Interviewer: What surface of the target does this binder cover?

Designer: It covers a mostly helical face of the damage-inducible protein DinB from Bacillaceae, along with neighbouring loops. That face presents phenylalanines and other nonpolar side chains, several histidines and some charged residues. The binder is a 64-residue miniprotein that meets it mainly through two helices.

Interviewer: The target sequence is: MFRQMEDFVHVWERETAQTSKLLSYLSDESLSQKVAPDHFTLEKLGVHLSQAITFMMSSAGLDLAPLEEHDAYNANEIKALYEQTANGFVRVLQEQWNDEKLSETTTFFGSETTYGSILYLLLQHQTHHRGQMTVLMRQAGLTVPGMVGPSREEWAAMKG

The starting binder is: MTIRENLRAFLELAVKYQKRKGKGGGNAIEVAIMLFKAMFPEVPDKEVEKLKTELLEEIKKENQ

The predicted pose of the binder on its target:
């Protein structure tokens, strides 16, 4: 998958900018939004973006500081946690792993894979949950920015 | 690998992470479940919860 650290870092920086943009549209009032009574809230999904970085990459052998966990998060705290976690992760990654590491094999989630493929899995996971968050944010009445392409609102503004 | 075997792998990593990180690993089981559901969306939530309960008990017994 990834074989050069520079390629991952370039993609990661673009992806984290997009996620930070999404998180800037959260409001404290929206954080209790969920699809159904037994589903994760918008707050839980937002915090999960950061938790998953630390969980997955520590499980892959990266020496990351654990997250400081709180009982509850407001919207600004979710965004700040994400930015600190995502930026801290990529800095530690570049310090501890090199291009040769990315081609090495390991067992991860019960399957043989490469470290470069684990980085790709992290990106897939982040994109998946970001997509879930966009749905919940629309259900909560929030404006949702475009992630891969322009949002409906952005398309309308471009025509106008 | 079967769905049960895949979920077990996620939960084993979460348990290992909790042991290594102590307090900082407190939500690792929940994180692993959210990751599993993202990767295996075809598995119904009720089945995931049933397997989670069974597998965590098995892992606990094996680690005694």
């Amino acid at each position: 998958m990834f074989r050069q650290m520079e390629d991952f870092v370039h993609v990661w920086e673009r992806e984290t900018a997009q996620t930070s943009k999404l998180l800037s549209y959260l409001s404290d009032e929206s954080l209790s939004q969920k699809v159904a009574p037994d589903h994760f809230t918008l707050e839980k999904l937002g915090v999960h973006l950061s938790q998953a970085i630390t969980f997955m990459m520590s499980s892959a052998g990266l020496d990351l500081a654990p997250l400081e966990e709180h009982d509850a998060y407001n919207a600004n705290e979710i965004k700040a946690l994400y930015e600190q976690t995502a930026n801290g992760f990529v800095r530690v990654l570049q310090e501890q792993w090199n291009d040769e590491k990315l081609s090495e094999t390991t067992t991860f989630f019960g399957s043989e894979t490469t470290y470069g493929s684990i980085l790709y899995l992290l990106l897939q996971h982040q994109t998946h949950h970001r997509g879930q968050m966009t749905v919940l944010m629309r259900q909560a009445g929030l404006t949702v920015p475009g992630m891969v392409g322009p949002s409906r609102e952005e398309w309308a503004a471009m025509k106008g | 690998m079967t769905i049960r075997e895949n979920l077990r792998a996620f939960l084993e990593l979460a348990v290992k992470y909790q042991k290594r990180k102590g307090k900082g690993g407190g939500n690792a089981i929940e994180v692993a479940i959210m990751l599993f559901k993202a990767m295996f969306p075809e598995v119904p939530d009720k089945e995931v919860e049933k397997l989670k309960t069974e597998l965590l008990e098995e892992i606990k017994k094996e680690n005694q």

What kind of evidence are we discussing?

Designer: All the structures and outcomes are computed predictions, and none has been measured in an experiment. Each step is compared with the baseline, meaning the best design so far.

Interviewer: The first mutation in the binder is E30D. What does the glutamate do?

Designer: E30, on helix 2, rests against the target's F40 and K44 and forms a salt bridge with that lysine. The variant scores level with the baseline, so E30 stays. Aspartate keeps the salt bridge without the packing, which suggests that charge matters more here than length.

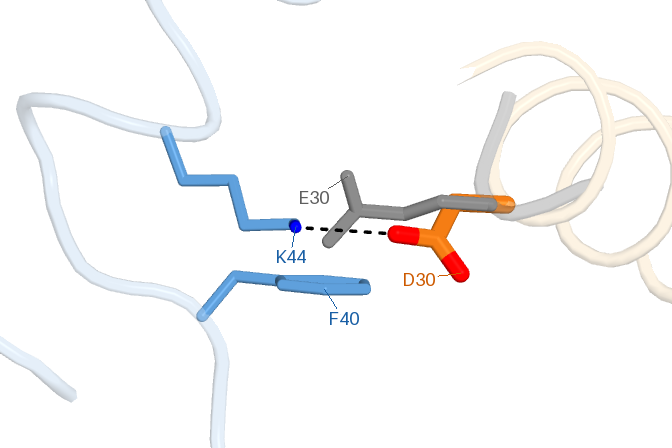
E30D is shown with the old side chain in gray, the new one in orange and the target's F40 and K44 in blue. These views use one predicted model apiece and draw its polar contacts as dashes; a bond that most other predictions lack is treated as absent in the text.

Interviewer: What about G26K, on the same helix?

Designer: G26 has no lasting contact with the target. With lysine there, the design scores above the baseline, and G26K is carried forward. K26 forms a salt bridge with D71 in a target loop, so the gain probably comes from pairing an unused position with an opposite charge.

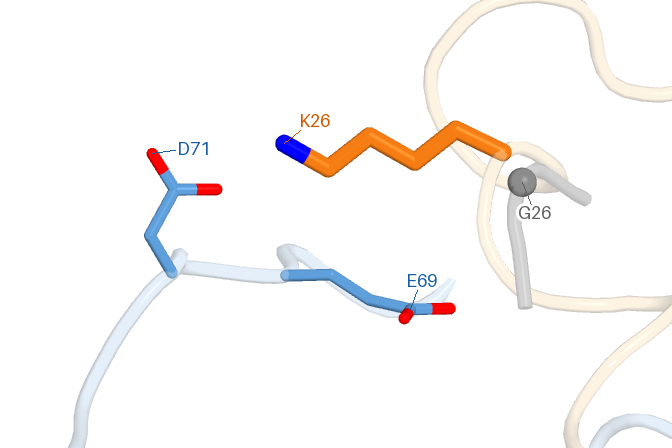
G26K is shown with the target's E69 and D71.

Interviewer: How does M34L fare?

Designer: M34, on helix 2, lies against the target's F40 and H48. Leucine scores below the baseline and is dropped. It touches both residues and the target's H129 too, so the contacts alone don't explain the loss. Flexible, unbranched methionine may simply fit the space better.

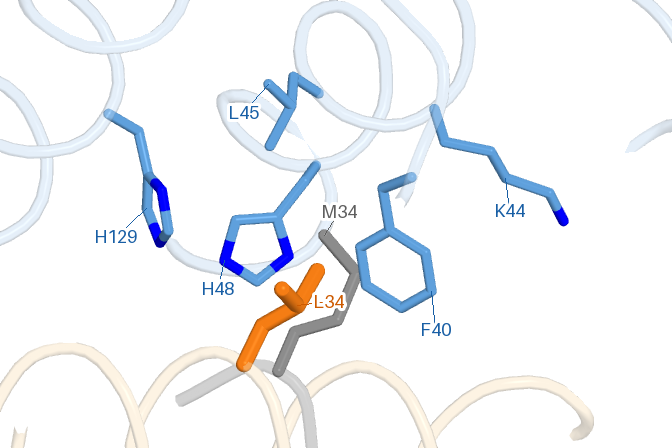
M34L appears among target residues F40, H48 and H129.

Interviewer: What happens with A32E?

Designer: A32, also on helix 2, touches the ring of the target's F55. This variant scores far below the baseline, and the prediction cannot place it reliably on the target. A likely reason is that a larger, charged side chain is poorly accommodated where a methyl group meets a nonpolar ring.

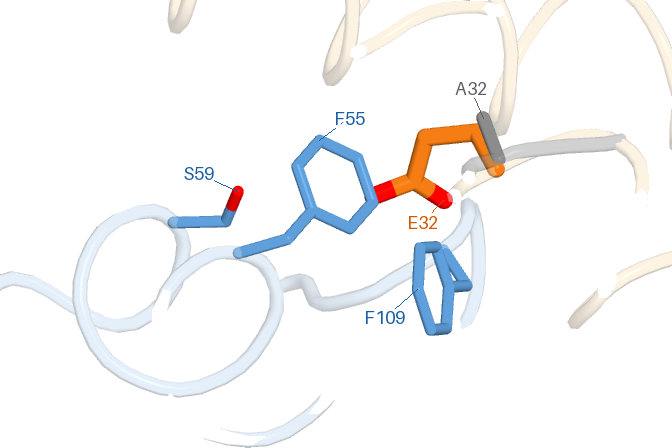
A32E is overlaid on the baseline pose, with the target's F55, S59 and F109.

Interviewer: And next door, V31L?

Designer: V31 sits against the target's H48, Q51 and F55. Leucine scores far below valine. It reaches the same residues, but the binder's E30 loses its packing against the target's K44. The extra bulk may shift helix 2, though the contact change is modest for so large a drop.

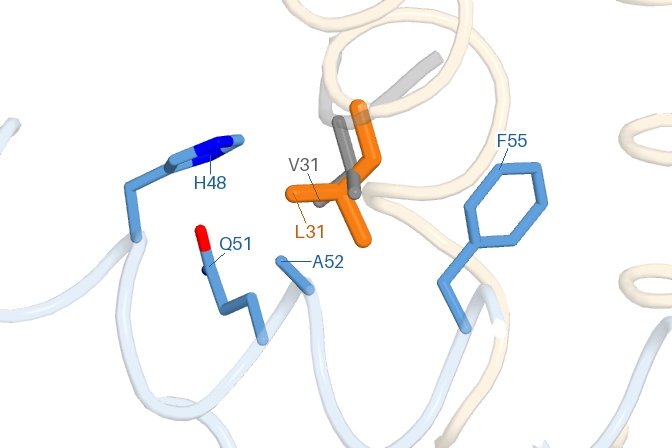
V31L is shown with target residues H48, Q51, A52 and F55.

Interviewer: What does G24S do?

Designer: G24, on helix 2, only grazes the target loop at P66, L67 and E69. The serine variant scores far below the baseline, with no dependable placement on the target. Glycine may be needed because it allows a close approach, or because it permits backbone angles that serine disfavors.

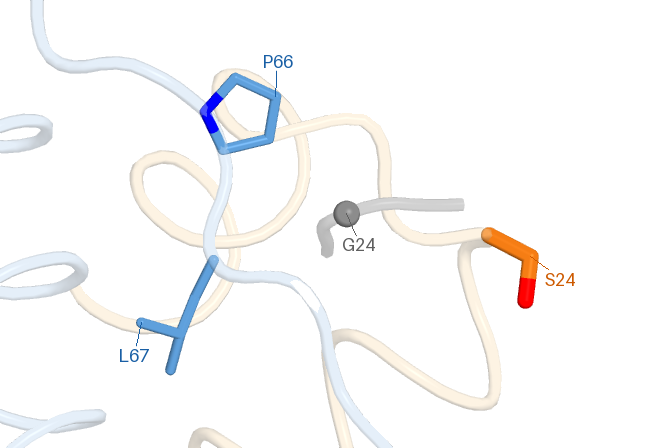
G24S is overlaid on the baseline pose, beside the target's P66 and L67.

Interviewer: Where does L35A lead?

Designer: L35 extends from helix 2 to the target's F55, M56 and H125. Shortening it gives a design that scores below the baseline. Alanine retains only H125, and the binder's A28 also loses touch with the target's F55. Leucine seems to fill a nonpolar space that alanine leaves partly empty.

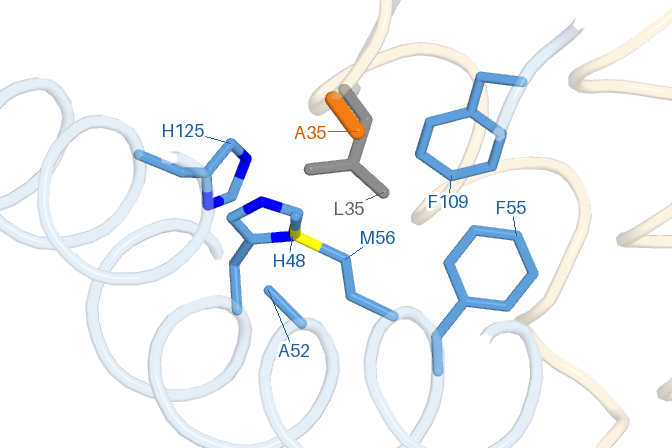
L35A appears with target residues including F55, M56 and H125.

Interviewer: And L35R at the same position?

Designer: This replaces the same leucine, with its contacts to the target's F55, M56 and H125. Arginine scores far below the baseline, so L35 stays. No trustworthy arrangement of the complex emerges. Burying a long, charged side chain here probably costs more than leaving a gap.

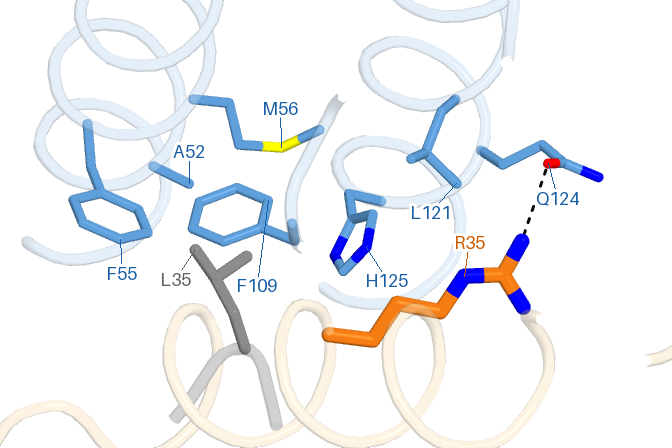
L35R is shown with target residues including F55, M56, F109 and H125.

Interviewer: Turning to helix 1, what about L13A?

Designer: L13 leans on F109 in a target loop. The alanine variant scores above the baseline and replaces it, so the design now carries G26K+L13A. A13 still touches F109, and the contacts offer no clear explanation. Perhaps the smaller side chain lets the ring settle more comfortably against the helix.

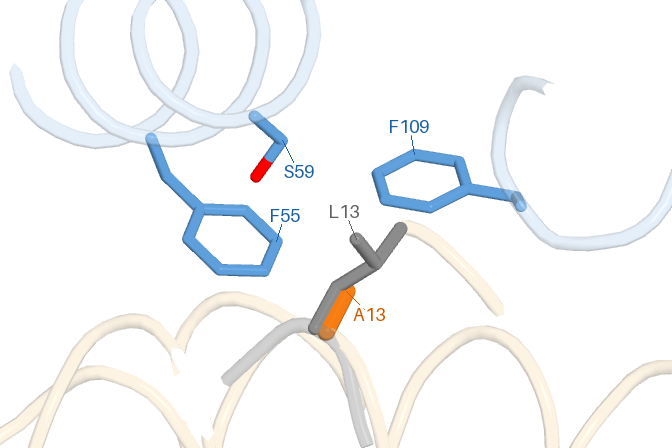
L13A is shown with the target's F55, S59 and F109.

Interviewer: How does M39L compare?

Designer: In this baseline, M39 on helix 2 touches the target's H125. The two designs score about the same, and methionine is retained. Leucine meets the target's L121 instead, while the binder's L35 gains contact with the target's F109. It looks like an even exchange of packing.

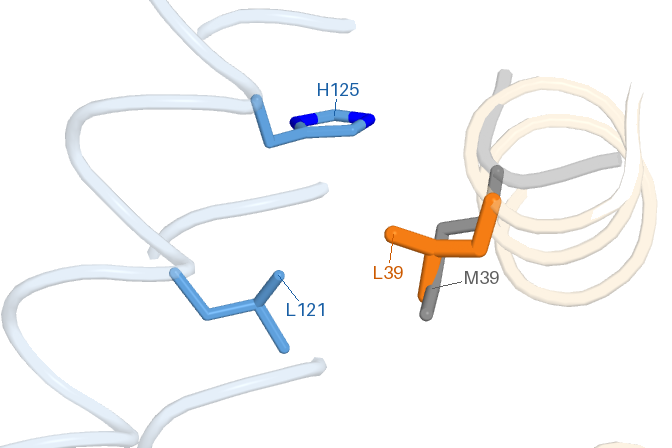
M39L appears beside the target's L121 and H125.

Interviewer: What comes of A14L?

Designer: A14, on helix 1, faces the target's F55 and touches it. Leucine scores far below the baseline, and the binder's position becomes uncertain. Although leucine is nonpolar, there is probably too little room for it between the helix and that ring.

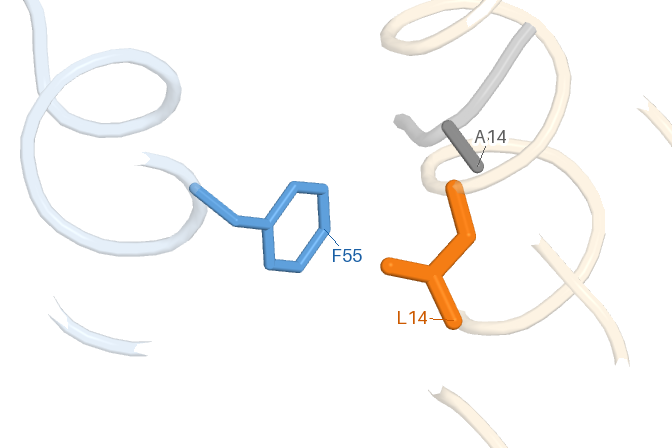
A14L is shown next to the target's F55.

Interviewer: What about K21Y?

Designer: K21, on helix 1, makes a hydrogen bond to the backbone of the target's L64. Tyrosine scores above the baseline, which becomes G26K+L13A+K21Y. Y21 keeps the hydrogen bond and also lies against the target's P66. Elsewhere, the binder's R20 gains a salt bridge with the target's D63, while the binder's A38 loses contact with the target's H128. Aromatic rings often pair well with proline, so that packing and the added salt bridge plausibly account for the gain.

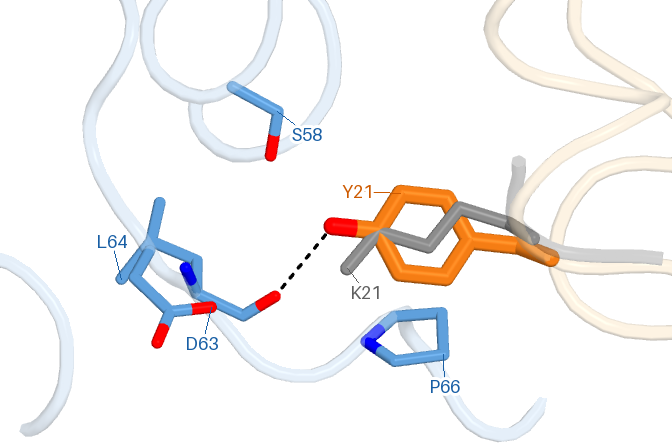
K21Y is shown with target residues S58, D63, L64 and P66.

Interviewer: Back on helix 2, what does E30K do?

Designer: E30 still rests against the target's K44 and forms a salt bridge with it. With the charge reversed, the design scores below the baseline. K30 finds no stable partner and may be repelled by K44. Together with the tolerated aspartate, this points to a preference for negative charge.

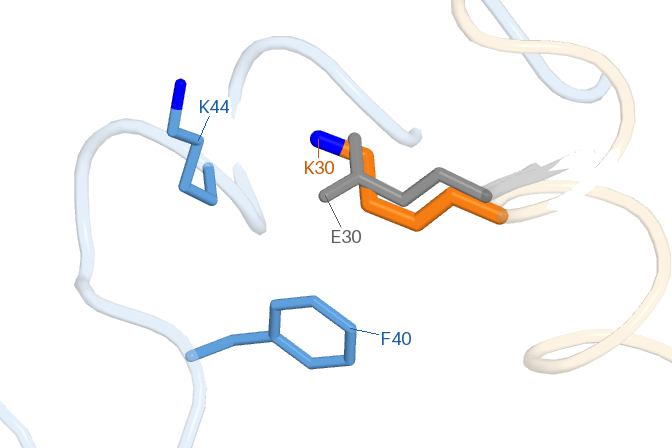
E30K appears with the target's F40 and K44.

Interviewer: How does Y17D turn out?

Designer: Y17, on helix 1, covers the target's T54, F55 and S58. Aspartate scores far below the baseline. It keeps only F55, and the binder's K26 stops packing against the target's E69. The binder's N6 gains a hydrogen bond to the target's F109 backbone, and its A13 now reaches F55, but these apparently cannot make up for losing a broad aromatic surface.

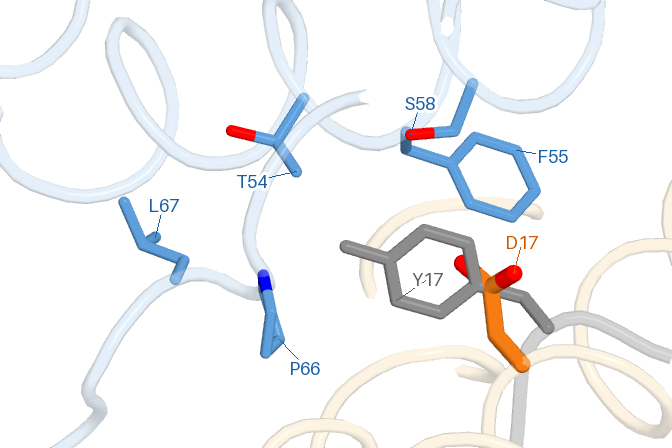
Y17D is shown with target residues including T54, F55 and S58.

Interviewer: And A9L, on the same helix?

Designer: A9 touches the target's F109. Leucine scores on a par with the baseline, so alanine stays. L9 meets the same ring, suggesting that this position has room for a larger side chain but gains little from it.

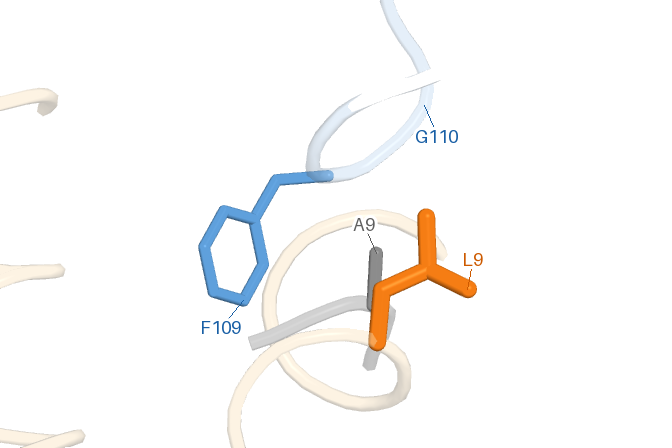
A9L appears beside the target's F109 and G110.

Interviewer: What does M34L do in the current baseline?

Designer: M34 still contacts the target's F40 and H48, now with L13A+K21Y present in the binder. Once again, leucine scores below methionine. It keeps both contacts and adds the target's H129, as before. The preference may reflect shape, and it shows that touching more residues need not improve a design.

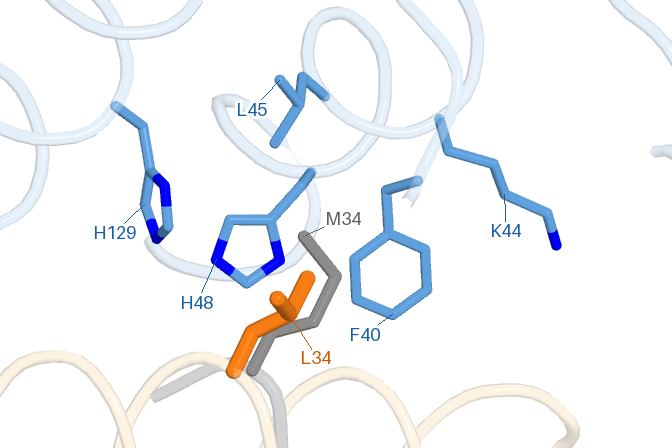
M34L is shown with target residues F40, K44, L45, H48 and H129.

Interviewer: What about V31E?

Designer: In this baseline, V31 touches the target's Q51 and F55. The glutamate variant scores below it. E31 keeps those contacts, lies against the target's H48, and forms hydrogen bonds to that histidine and the target's A52 backbone. However, the binder's L35 loses contact with F55. The new bonds probably fail to repay the cost of burying a charge, and as with leucine, a longer side chain seems to disturb its neighbours.

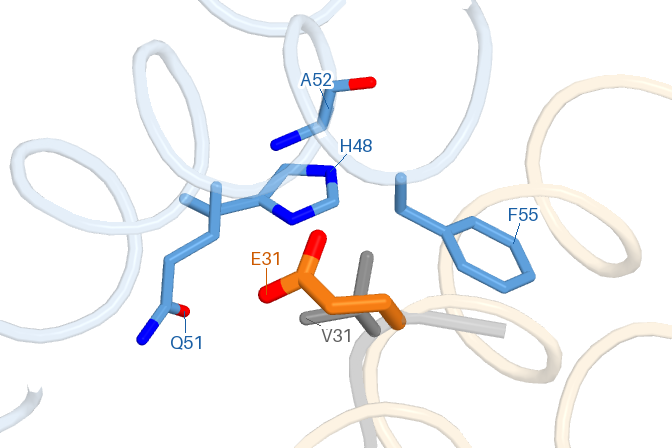
V31E appears among target residues H48, Q51, A52 and F55.

Interviewer: How does Y17E fare?

Designer: It replaces the tyrosine that spans the target's T54, F55 and S58. The result scores far below the baseline, and Y17 stays. As with aspartate, only the F55 contact survives. The binder's N6 again bonds to the target's F109 backbone, its A13 reaches F55, and its K26 loses the target's E69. A longer acid appears to be no better a substitute for the ring.

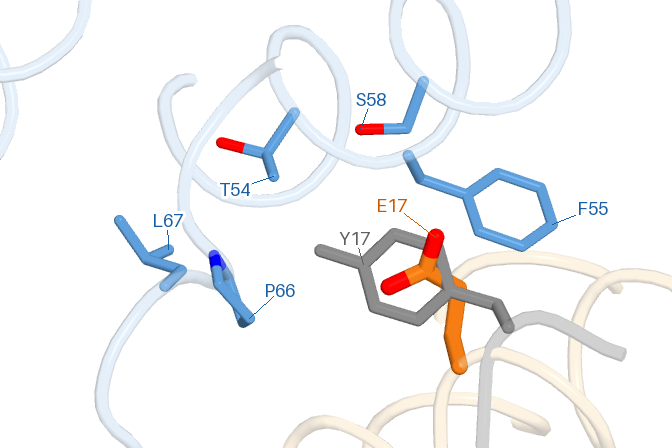
Y17E is shown with target residues including T54, F55 and S58.

Interviewer: Which design ranks best overall?

Designer: The one carrying G26K+L13A+K21Y. It scores far above the starting binder, and its interface is predicted with confidence.

Its sequence is: MTIRENLRAFLEAAVKYQKRYGKGGKNAIEVAIMLFKAMFPEVPDKEVEKLKTELLEEIKKENQ

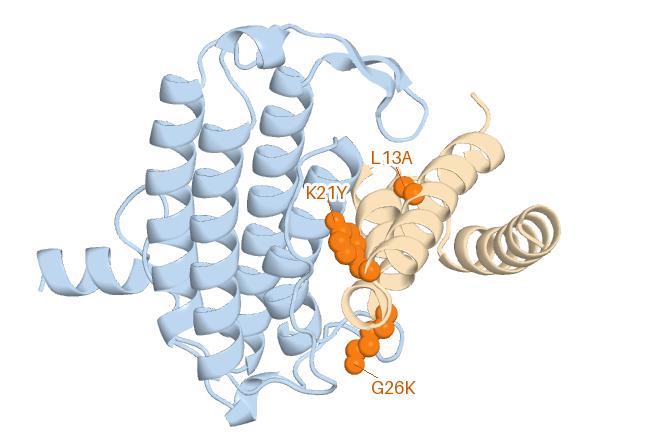
The whole final complex is shown with the target in pale blue, the binder in pale orange and the side chains of G26K+L13A+K21Y as orange spheres.

Interviewer: So what does this target want from a binder?

Designer: The predictions favor a closely fitted, largely nonpolar core around the target's F55. On the binder, that means an aromatic ring at Y17, small side chains at A14 and A32, compact valine at V31 and a full-sized nonpolar side chain at L35. Beside that core, methionine at binder position 34 suits the target's F40 and H48 better than leucine does. Against the target's F109, alanine is favored over leucine at binder position 13, while positions 9 and 39 accept leucine without benefit.

Around the edges, the predictions favor complementary partners: a positive K26 for the target's D71, an acid at binder position 30 for the target's K44, and Y21 to meet both the target's L64 backbone and its P66. They argue against putting charges at binder positions 17, 31, 32 or 35, adding bulk at 14 or 31, trimming L35, reversing the charge at 30, or giving G24 even a side chain as small as serine's.